# Designing a minibinder for a Flavobacteriaceae STAS/SEC14 domain-containing protein

Target sequence: MNPKKSYSPKFDFKFDKSTGILFKYYYGKISIETLITSWEENFNSDILKNDIKGFILDYTNASLEMDISEHLKIVQFYKSNLTIFGNYKIAVITNNPKDIVIPILVQSKDEGYASKPFSTIEGAIEWVLK

Starting binder: QQQQQQQQQQRVEERDDDGRSRTITVTITYEYTRDENGTLTRTATTTITIDDRIITVTLTRTDDGPVTLEYRDETRSQ

Co-folded model of the target and the binder:
Amino acid sequence: MNPKKSYSPKFDFKFDKSTGILFKYYYGKISIETLITSWEENFNSDILKNDIKGFILDYTNASLEMDISEHLKIVQFYKSNLTIFGNYKIAVITNNPKDIVIPILVQSKDEGYASKPFSTIEGAIEWVLK
Amino acid sequence: QQQQQQQQQQRVEERDDDGRSRTITVTITYEYTRDENGTLTRTATTTITIDDRIITVTLTRTDDGPVTLEYRDETRSQ
Repeated sequence: MNPKKSYSPKFDFKFDKSTGILFKYYYGKISIETLITSWEENFNSDILKNDIKGFILDYTNASLEMDISEHLKIVQFYKSNLTIFGNYKIAVITNNPKDIVIPILVQSKDEGYASKPFSTIEGAIEWVLK
Repeated sequence: QQQQQQQQQQRVEERDDDGRSRTITVTITYEYTRDENGTLTRTATTTITIDDRIITVTLTRTDDGPVTLEYRDETRSQ
């Protein structure tokens, strides 16, 4: 017998054809492993065959369950995949003060990629499409 | 006027790909201010120090309004 929470997705994705943005929505407590898995699903699907203009990671309904040092794993992941991440901006949306630390640290090492946190969807869209 | 403040601080030494060490200090200060009209302002100021670089992110919400984000990056040269 399966508990109801085992069927709740930790993340889902929507490519918006009007903007060219791949929206990545996260839910609940998000570990580094869940974040990496969400990207690997994108790599293994047809969603990246669209005419992508940028990425938005929306943590509005989520919280990051990561130690400060784990930002280096995100940095390494982006730098290991610059054939994708070197061409597009990666905006992160959060309104939780504790959840802004990791995105800022990832931004601080943005050699080859561009990633930045925002508190609003409108600001994120504007920045990604510049 | 009523004011509450909380502070959280964490310090991490880390080593980057080049083997260079850097010290990261994270301070989050929460401030809750209620003025004479009952207006509540919630402010969270996150200060991230990476060696001599200081990044400050301020998240502010007044009552039920939208969260605003202010970013400042101060890199000192000696």

All structures here are computed models, and every binding outcome is a prediction drawn from them rather than a measurement.

1. The starting binder is the first reference, the best design so far. On its first strand, Q8 grazes target K98 and Q10 rests against target I68. What is the net effect of Q8→E with Q10→E? A predicted gain in binding, making this mutant the reference. E8 forms a salt bridge with K98, while E10 and now binder I24 both meet I68. The new charge pair is a plausible cause, though neither replacement is tested alone.

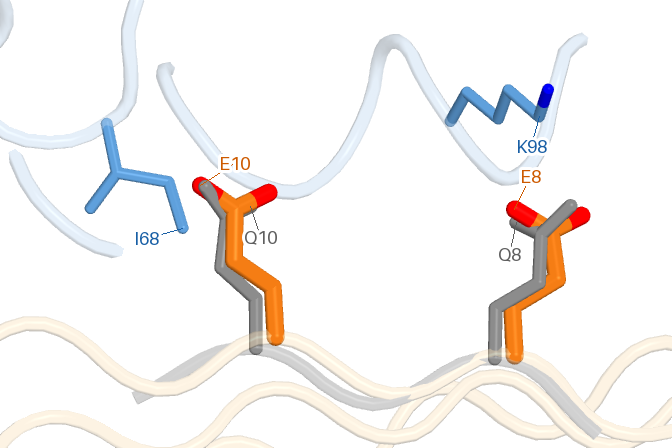
Q8→E and Q10→E beside target I68 and K98, with old side chains gray, new ones orange and target residues blue. Dashes in these pictures mark polar contacts in a single prediction; the description keeps to bonds found in a majority of the models.

2. Binder E8 pairs with target K98, and L69, on the fifth strand, lies against target F118 and S119. Does E8→D with L69→V compromise binding? Yes, in the prediction, so the reference stays. D8 has no steady partner and V69 only brushes S119. Binder T46 gains a hydrogen bond to the target's P97 backbone, but L59 leaves P97 and V67 leaves target N95. Both new side chains are shorter, so lost reach may be responsible.

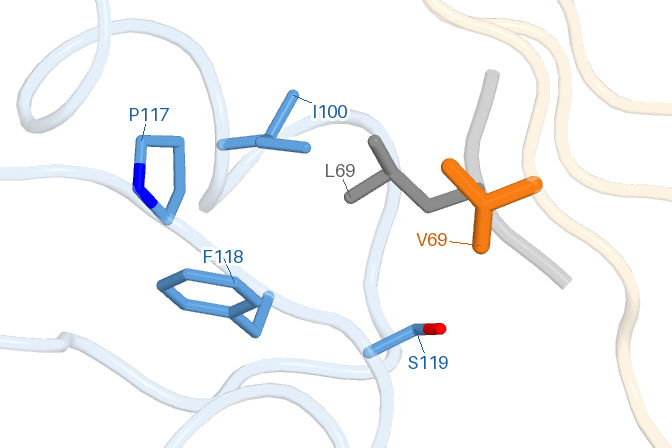
L69→V with target I100, P117, F118 and S119.

3. Binder loop residue D17 forms a salt bridge with target K79, while L69 meets target F118 and S119. What's the verdict on D17→E with L69→M? Neutral: predicted binding is about the same, and neither is kept. E17 preserves the bridge, and M69 adds target I100 and P117 to leucine's partners. Flexible, nonpolar methionine seems an acceptable substitute, but the extra contacts bring no evident benefit.

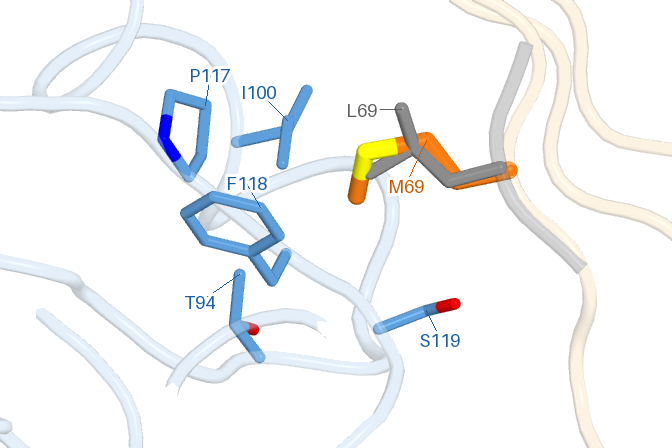
L69→M among target T94, I100, P117, F118 and S119.

4. On the binder's first strand, E14 touches target L72 and D16 skims target K109. What is the net effect of E14→L with D16→K? Essentially none is predicted, and the reference stands. L14 meets target S69 instead, and K16 puts a positive charge near K109. A helpful nonpolar residue could be offsetting repulsion, or both replacements may matter little.

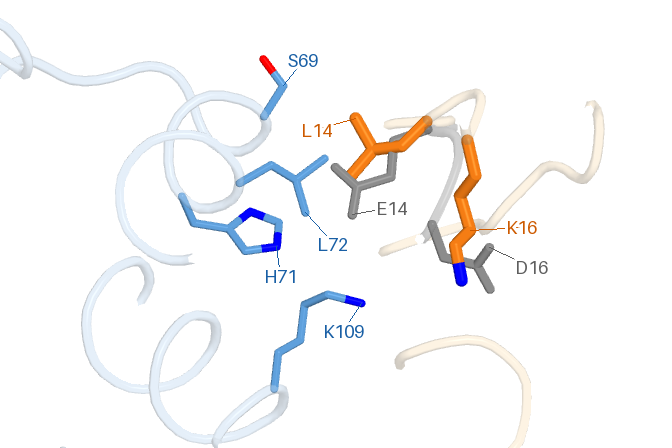
E14→L and D16→K near target S69, H71, L72 and K109.

5. Binder D17 pairs with target K79, and I55, on the fourth strand, sits against target I104. Does D17→E with I55→F compromise binding? Yes, modelled binding weakens, and the mutant is dropped. F55 reaches target I104 and S108, E17 merely grazes target Q76, and binder E14 loses L72. Since E17 keeps its bridge in mutant 3, the bulky ring is the likelier culprit, perhaps by shifting how the binder sits.

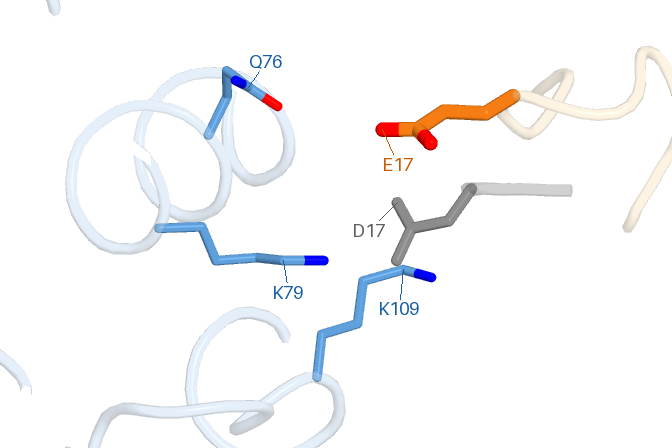
D17→E with target Q76, K79 and K109.

6. Binder E31, on the second strand, has no steady target contact, while Y71, on the fifth, leans on target I104. What's the verdict on E31→L with Y71→Q? Favourable: predicted binding improves, and this mutant becomes the reference. Q71 retains I104 and adds a hydrogen bond to target Q107, although binder L69 lets go of S119. L31 also lacks a steady partner, so the pairing of two glutamine amides is the more visible explanation.

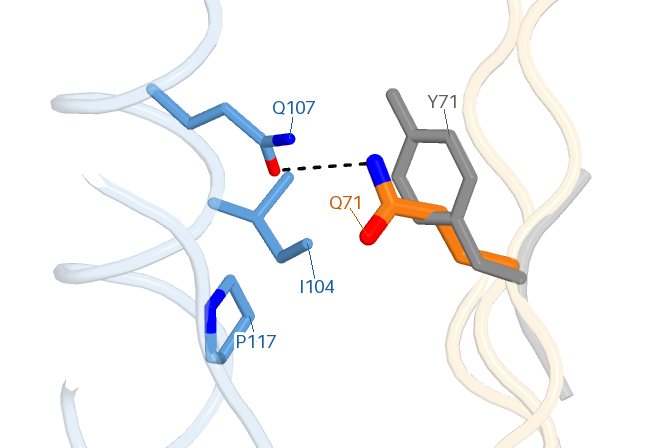
Y71→Q beside target I104, Q107 and P117.

7. Binder E14 meets target L72 and D16 skims target K109. R22, on the second strand, hydrogen-bonds to target H71 but lies near the like-charged K109. What is the net effect of E14→K, D16→Y and R22→Y? A predicted loss in binding, so none is kept. K14 and Y16 find no steady partners, and Y22 only brushes H71 and L72. Removing the repulsion apparently cannot pay for the contacts surrendered.

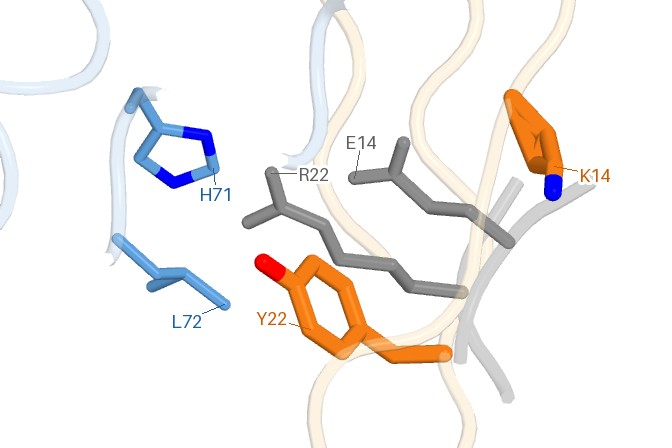
E14→K and R22→Y near target H71 and L72, with the old binder laid onto the new pose.

8. Binder R22 hydrogen-bonds to target H71 close to K109, and V26, on the same strand, nestles against target I68 and V101. Does R22→L with V26→E compromise binding? Yes, severely in the prediction, and the reference holds. L22 loses the hydrogen bond and just grazes K109, while E26 retains only V101. Pressing a carboxylate into a nonpolar patch, with no partner to replace its water, is probably the larger cost.

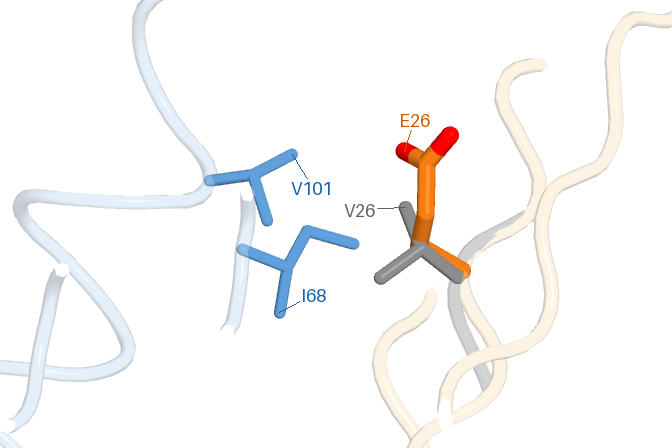
V26→E beside target I68 and V101.

9. Binder E14 touches target L72, V57 on the fourth strand touches target I104, and T68 on the fifth skims target S119. What's the verdict on E14→T, V57→F and T68→Q? Unfavourable, with far weaker predicted binding, so all are discarded. T14 meets target S69, Q68 still skims S119, and F57 spreads across target I100, I104 and P117. Binder I48 gains L105, but Q71 loses I104. The ring may crowd a snug region despite its added contacts.

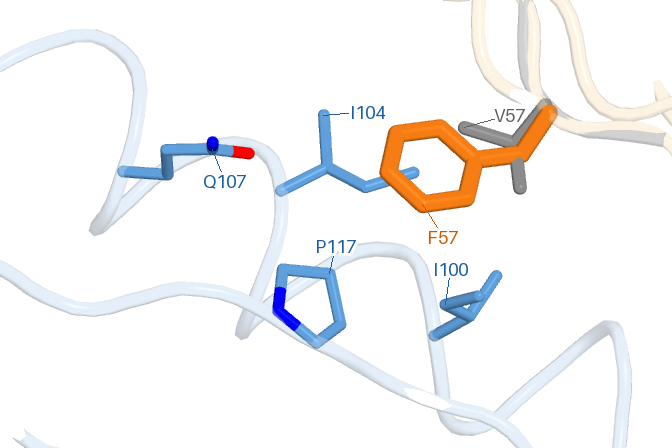
V57→F among target I100, I104, Q107 and P117.

10. Binder E10 rests on target I68, while Q71 touches target I104 and hydrogen-bonds to Q107. What is the net effect of E10→Q with Q71→F? A computed loss in binding, leaving the reference in place. Q10 keeps I68 and binder L69 regains S119, but F71 simply lies against Q107. Phenylalanine cannot reproduce the amide's hydrogen bond and also gives up I104, which probably explains the decline.

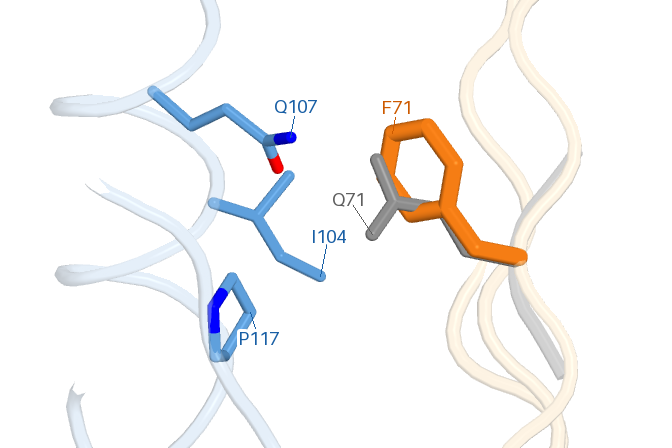
Q71→F with target I104, Q107 and P117.

11. Binder I55 and Q71 both contact target I104, and Q71 also bonds to target Q107. Does I55→L with Q71→V compromise binding? Yes, it is predicted to, and neither is retained. Both new residues keep I104, but the hydrogen bond disappears. Binder V57 and L69 gain I100 and S119 respectively, while E14 and I24 lose L72 and L105. The result again suggests that binder position 71 benefits from a polar tip, though L55 may share the blame.

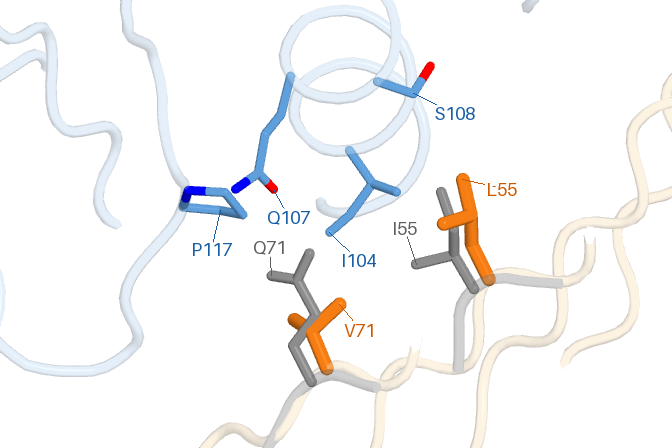
Q71→V and I55→L near target I104, Q107, S108 and P117.

12. Binder E8 pairs with target K98, and T46, on the third strand, meets target I100. What's the verdict on E8→W with T46→F? Unfavourable: modelled binding falls sharply, and the mutant is set aside. W8 has no steady contact. F46 reaches target P97, I100 and V101, but binder I28 loses P97 and K98, and I24 loses I68. The ring may wedge the neighbouring strand away, compounding the loss of the salt bridge.

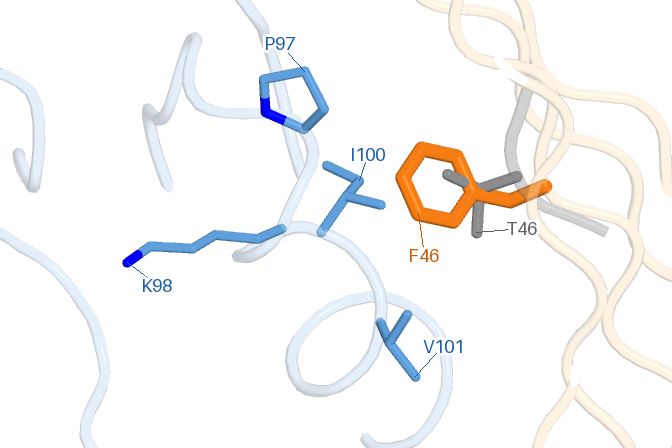
T46→F among target P97, K98, I100 and V101.

13. Binder Y30, on the second strand, covers target P97. On the third, I48 meets target V101 and I104, and I50 meets L105. What is the net effect of Y30→R, I48→V and I50→A? A large predicted loss, so the reference remains. R30 only brushes P97 and K98, V48 trades V101 for L105, and A50 has no steady partner. Binder Q71 also loses I104. Thinner nonpolar cover over the target helix probably outweighs new contacts from binder I55, V57 and L59.

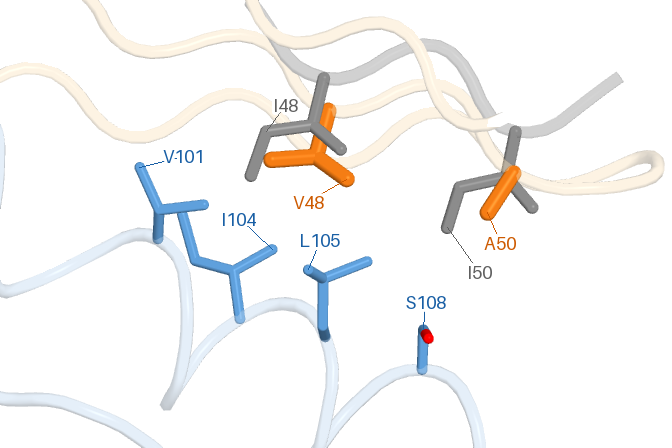
I48→V and I50→A facing target V101, I104, L105 and S108.

14. Binder L59, on the fourth strand, lies against target P97. Loop residue V67 touches target N95 and S119, with a backbone hydrogen bond to the latter. Does L59→D with V67→T compromise binding? Yes, greatly in the model, and both are dropped. D59 hardly reaches N95 and P97, and T67 touches only S119, without the hydrogen bond. Although binder L69 gains I100, polar side chains seem poorly suited to this edge.

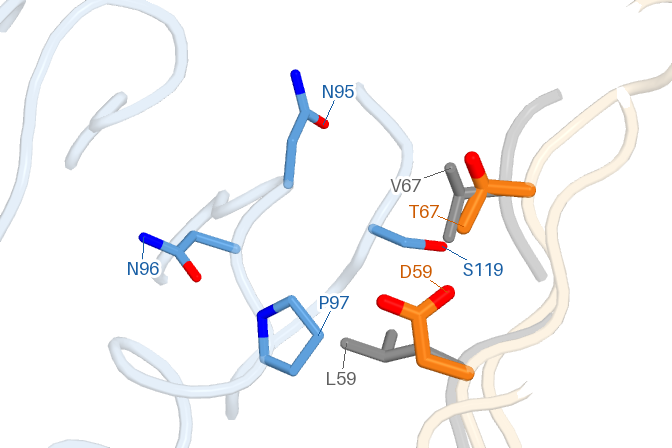
L59→D and V67→T near target N95, N96, P97 and S119.

15. Binder E8 pairs with target K98 and E14 touches target L72. R53, on the fourth strand, rests on target S108 and hydrogen-bonds to its backbone. What's the verdict on E8→D, E14→I and R53→Y? Neutral, with predicted binding about level and the reference unchanged. D8 just grazes K98, Y53 has no steady partner, and binder Q71 loses I104. However, I14 spans target I68, S69 and L72, and binder D16 gains a salt bridge with K109. Gains and losses plausibly cancel.

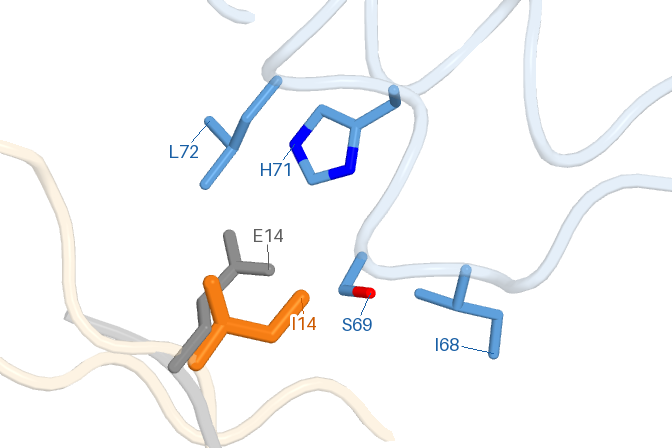
E14→I beside target I68, S69, H71 and L72.

16. Binder E8 pairs with target K98, I28 on the second strand meets target P97 and K98, and R53 bonds to the target's S108 backbone. What is the net effect of E8→L, I28→V and R53→N? A predicted loss in binding, so none is carried forward. L8 skims K98, V28 skims P97, and N53 has no steady contact. The polar links are lost as in mutant 15, but here packing also thins and nothing appears to compensate.

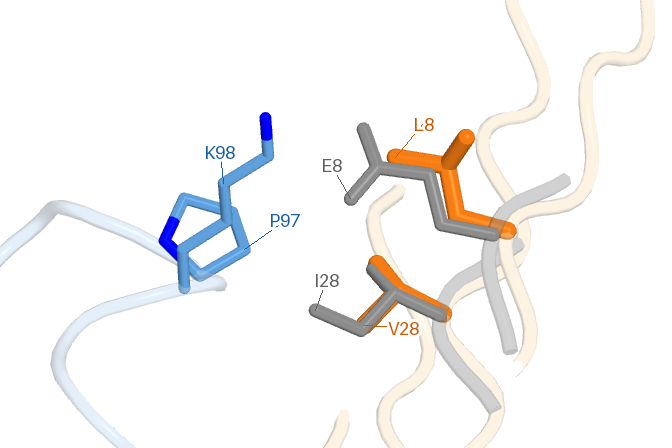
E8→L and I28→V near target P97 and K98.

17. Binder E14 touches target L72, T46 touches target I100, and R61, on the fourth strand, has no steady partner. Does E14→I with T46→I and R61→Q compromise binding? No, it is a predicted improvement and becomes the reference. I14 spans target I68, S69 and L72, I46 meets target P97, and binder V57 picks up I100. Q61 has no steady contact either. The isoleucines probably supply nonpolar packing without a ring's bulk, this time with E8 and R53 intact, though their separate shares are unknown.

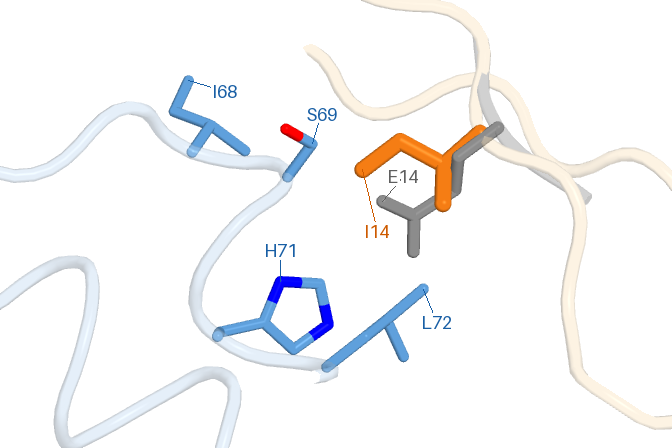
E14→I with target I68, S69, H71 and L72.

18. Binder D16 now forms a salt bridge with target K109, I28 meets target P97 and K98, and L69 lies against target F118. What's the verdict on D16→G, I28→V and L69→R? Unfavourable, with much weaker computed binding, so the reference stays. G16 loses the bridge and V28 only brushes K98. R69 touches target I100 and hydrogen-bonds to the P117 backbone. Binder I46 gains I100, but I14, V57 and V67 each lose a partner. A long, charged side chain may unsettle this largely nonpolar site, adding to the cost of the two shortened ones.

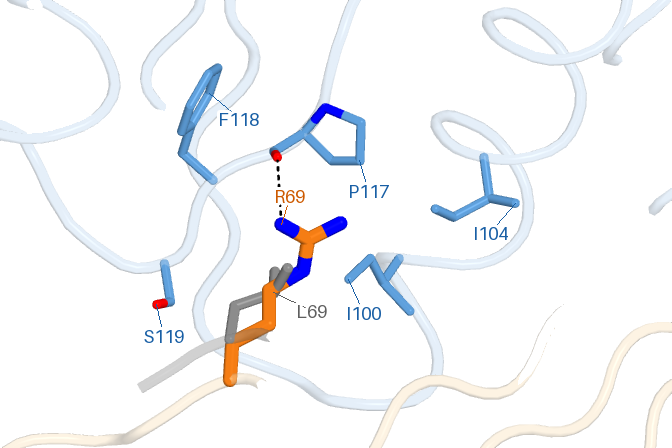
L69→R among target I100, I104, P117, F118 and S119.

The best design overall is mutant 17, which carries Q8→E, Q10→E, E14→I, E31→L, T46→I, R61→Q and Y71→Q. It is predicted to bind far better than the starting binder, with a confidently modelled interface.

Final binder: QQQQQQQEQERVEIRDDDGRSRTITVTITYLYTRDENGTLTRTATITITIDDRIITVTLTQTDDGPVTLEQRDETRSQ

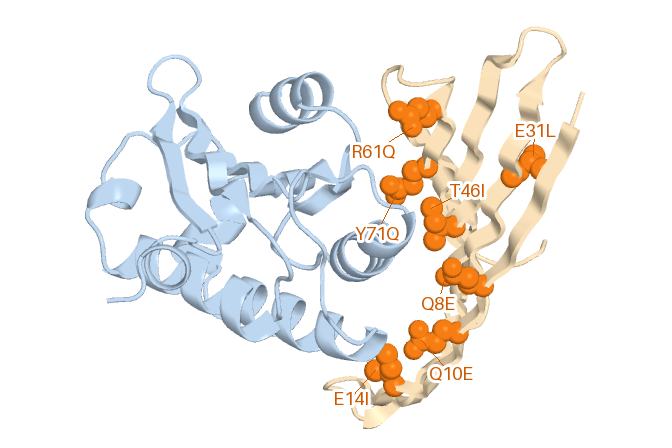
The final complex, with the target pale blue, the binder pale orange and side chains that differ from the start shown as orange spheres.

The predictions favor a sheet of medium-sized nonpolar side chains laid over the target's helices. Binder V12, I14, I24 and V26 gather around target I68. Binder I28, Y30, A44, I46 and L59 surround target P97, while I48, I50, I55 and V57 cover the stretch of target I100, V101, I104 and L105. At the edge, binder V67 holds target N95 and S119, and position 69 suits leucine or methionine near target F118.

Around this core, the models favor polar residues that reach a partner: binder E8 for target K98, D16 for K109, R53 for the S108 backbone and Q71 for Q107. Some of these links can apparently be traded for gains elsewhere.

The predictions argue against phenylalanine at binder positions 46, 55, 57 and 71, charges at 26, 59 and 69, and smaller side chains at 28, 48, 50 and 69. Each warning comes from combined replacements and is therefore an inference, but together they suggest that this target rewards a close fit more than added bulk.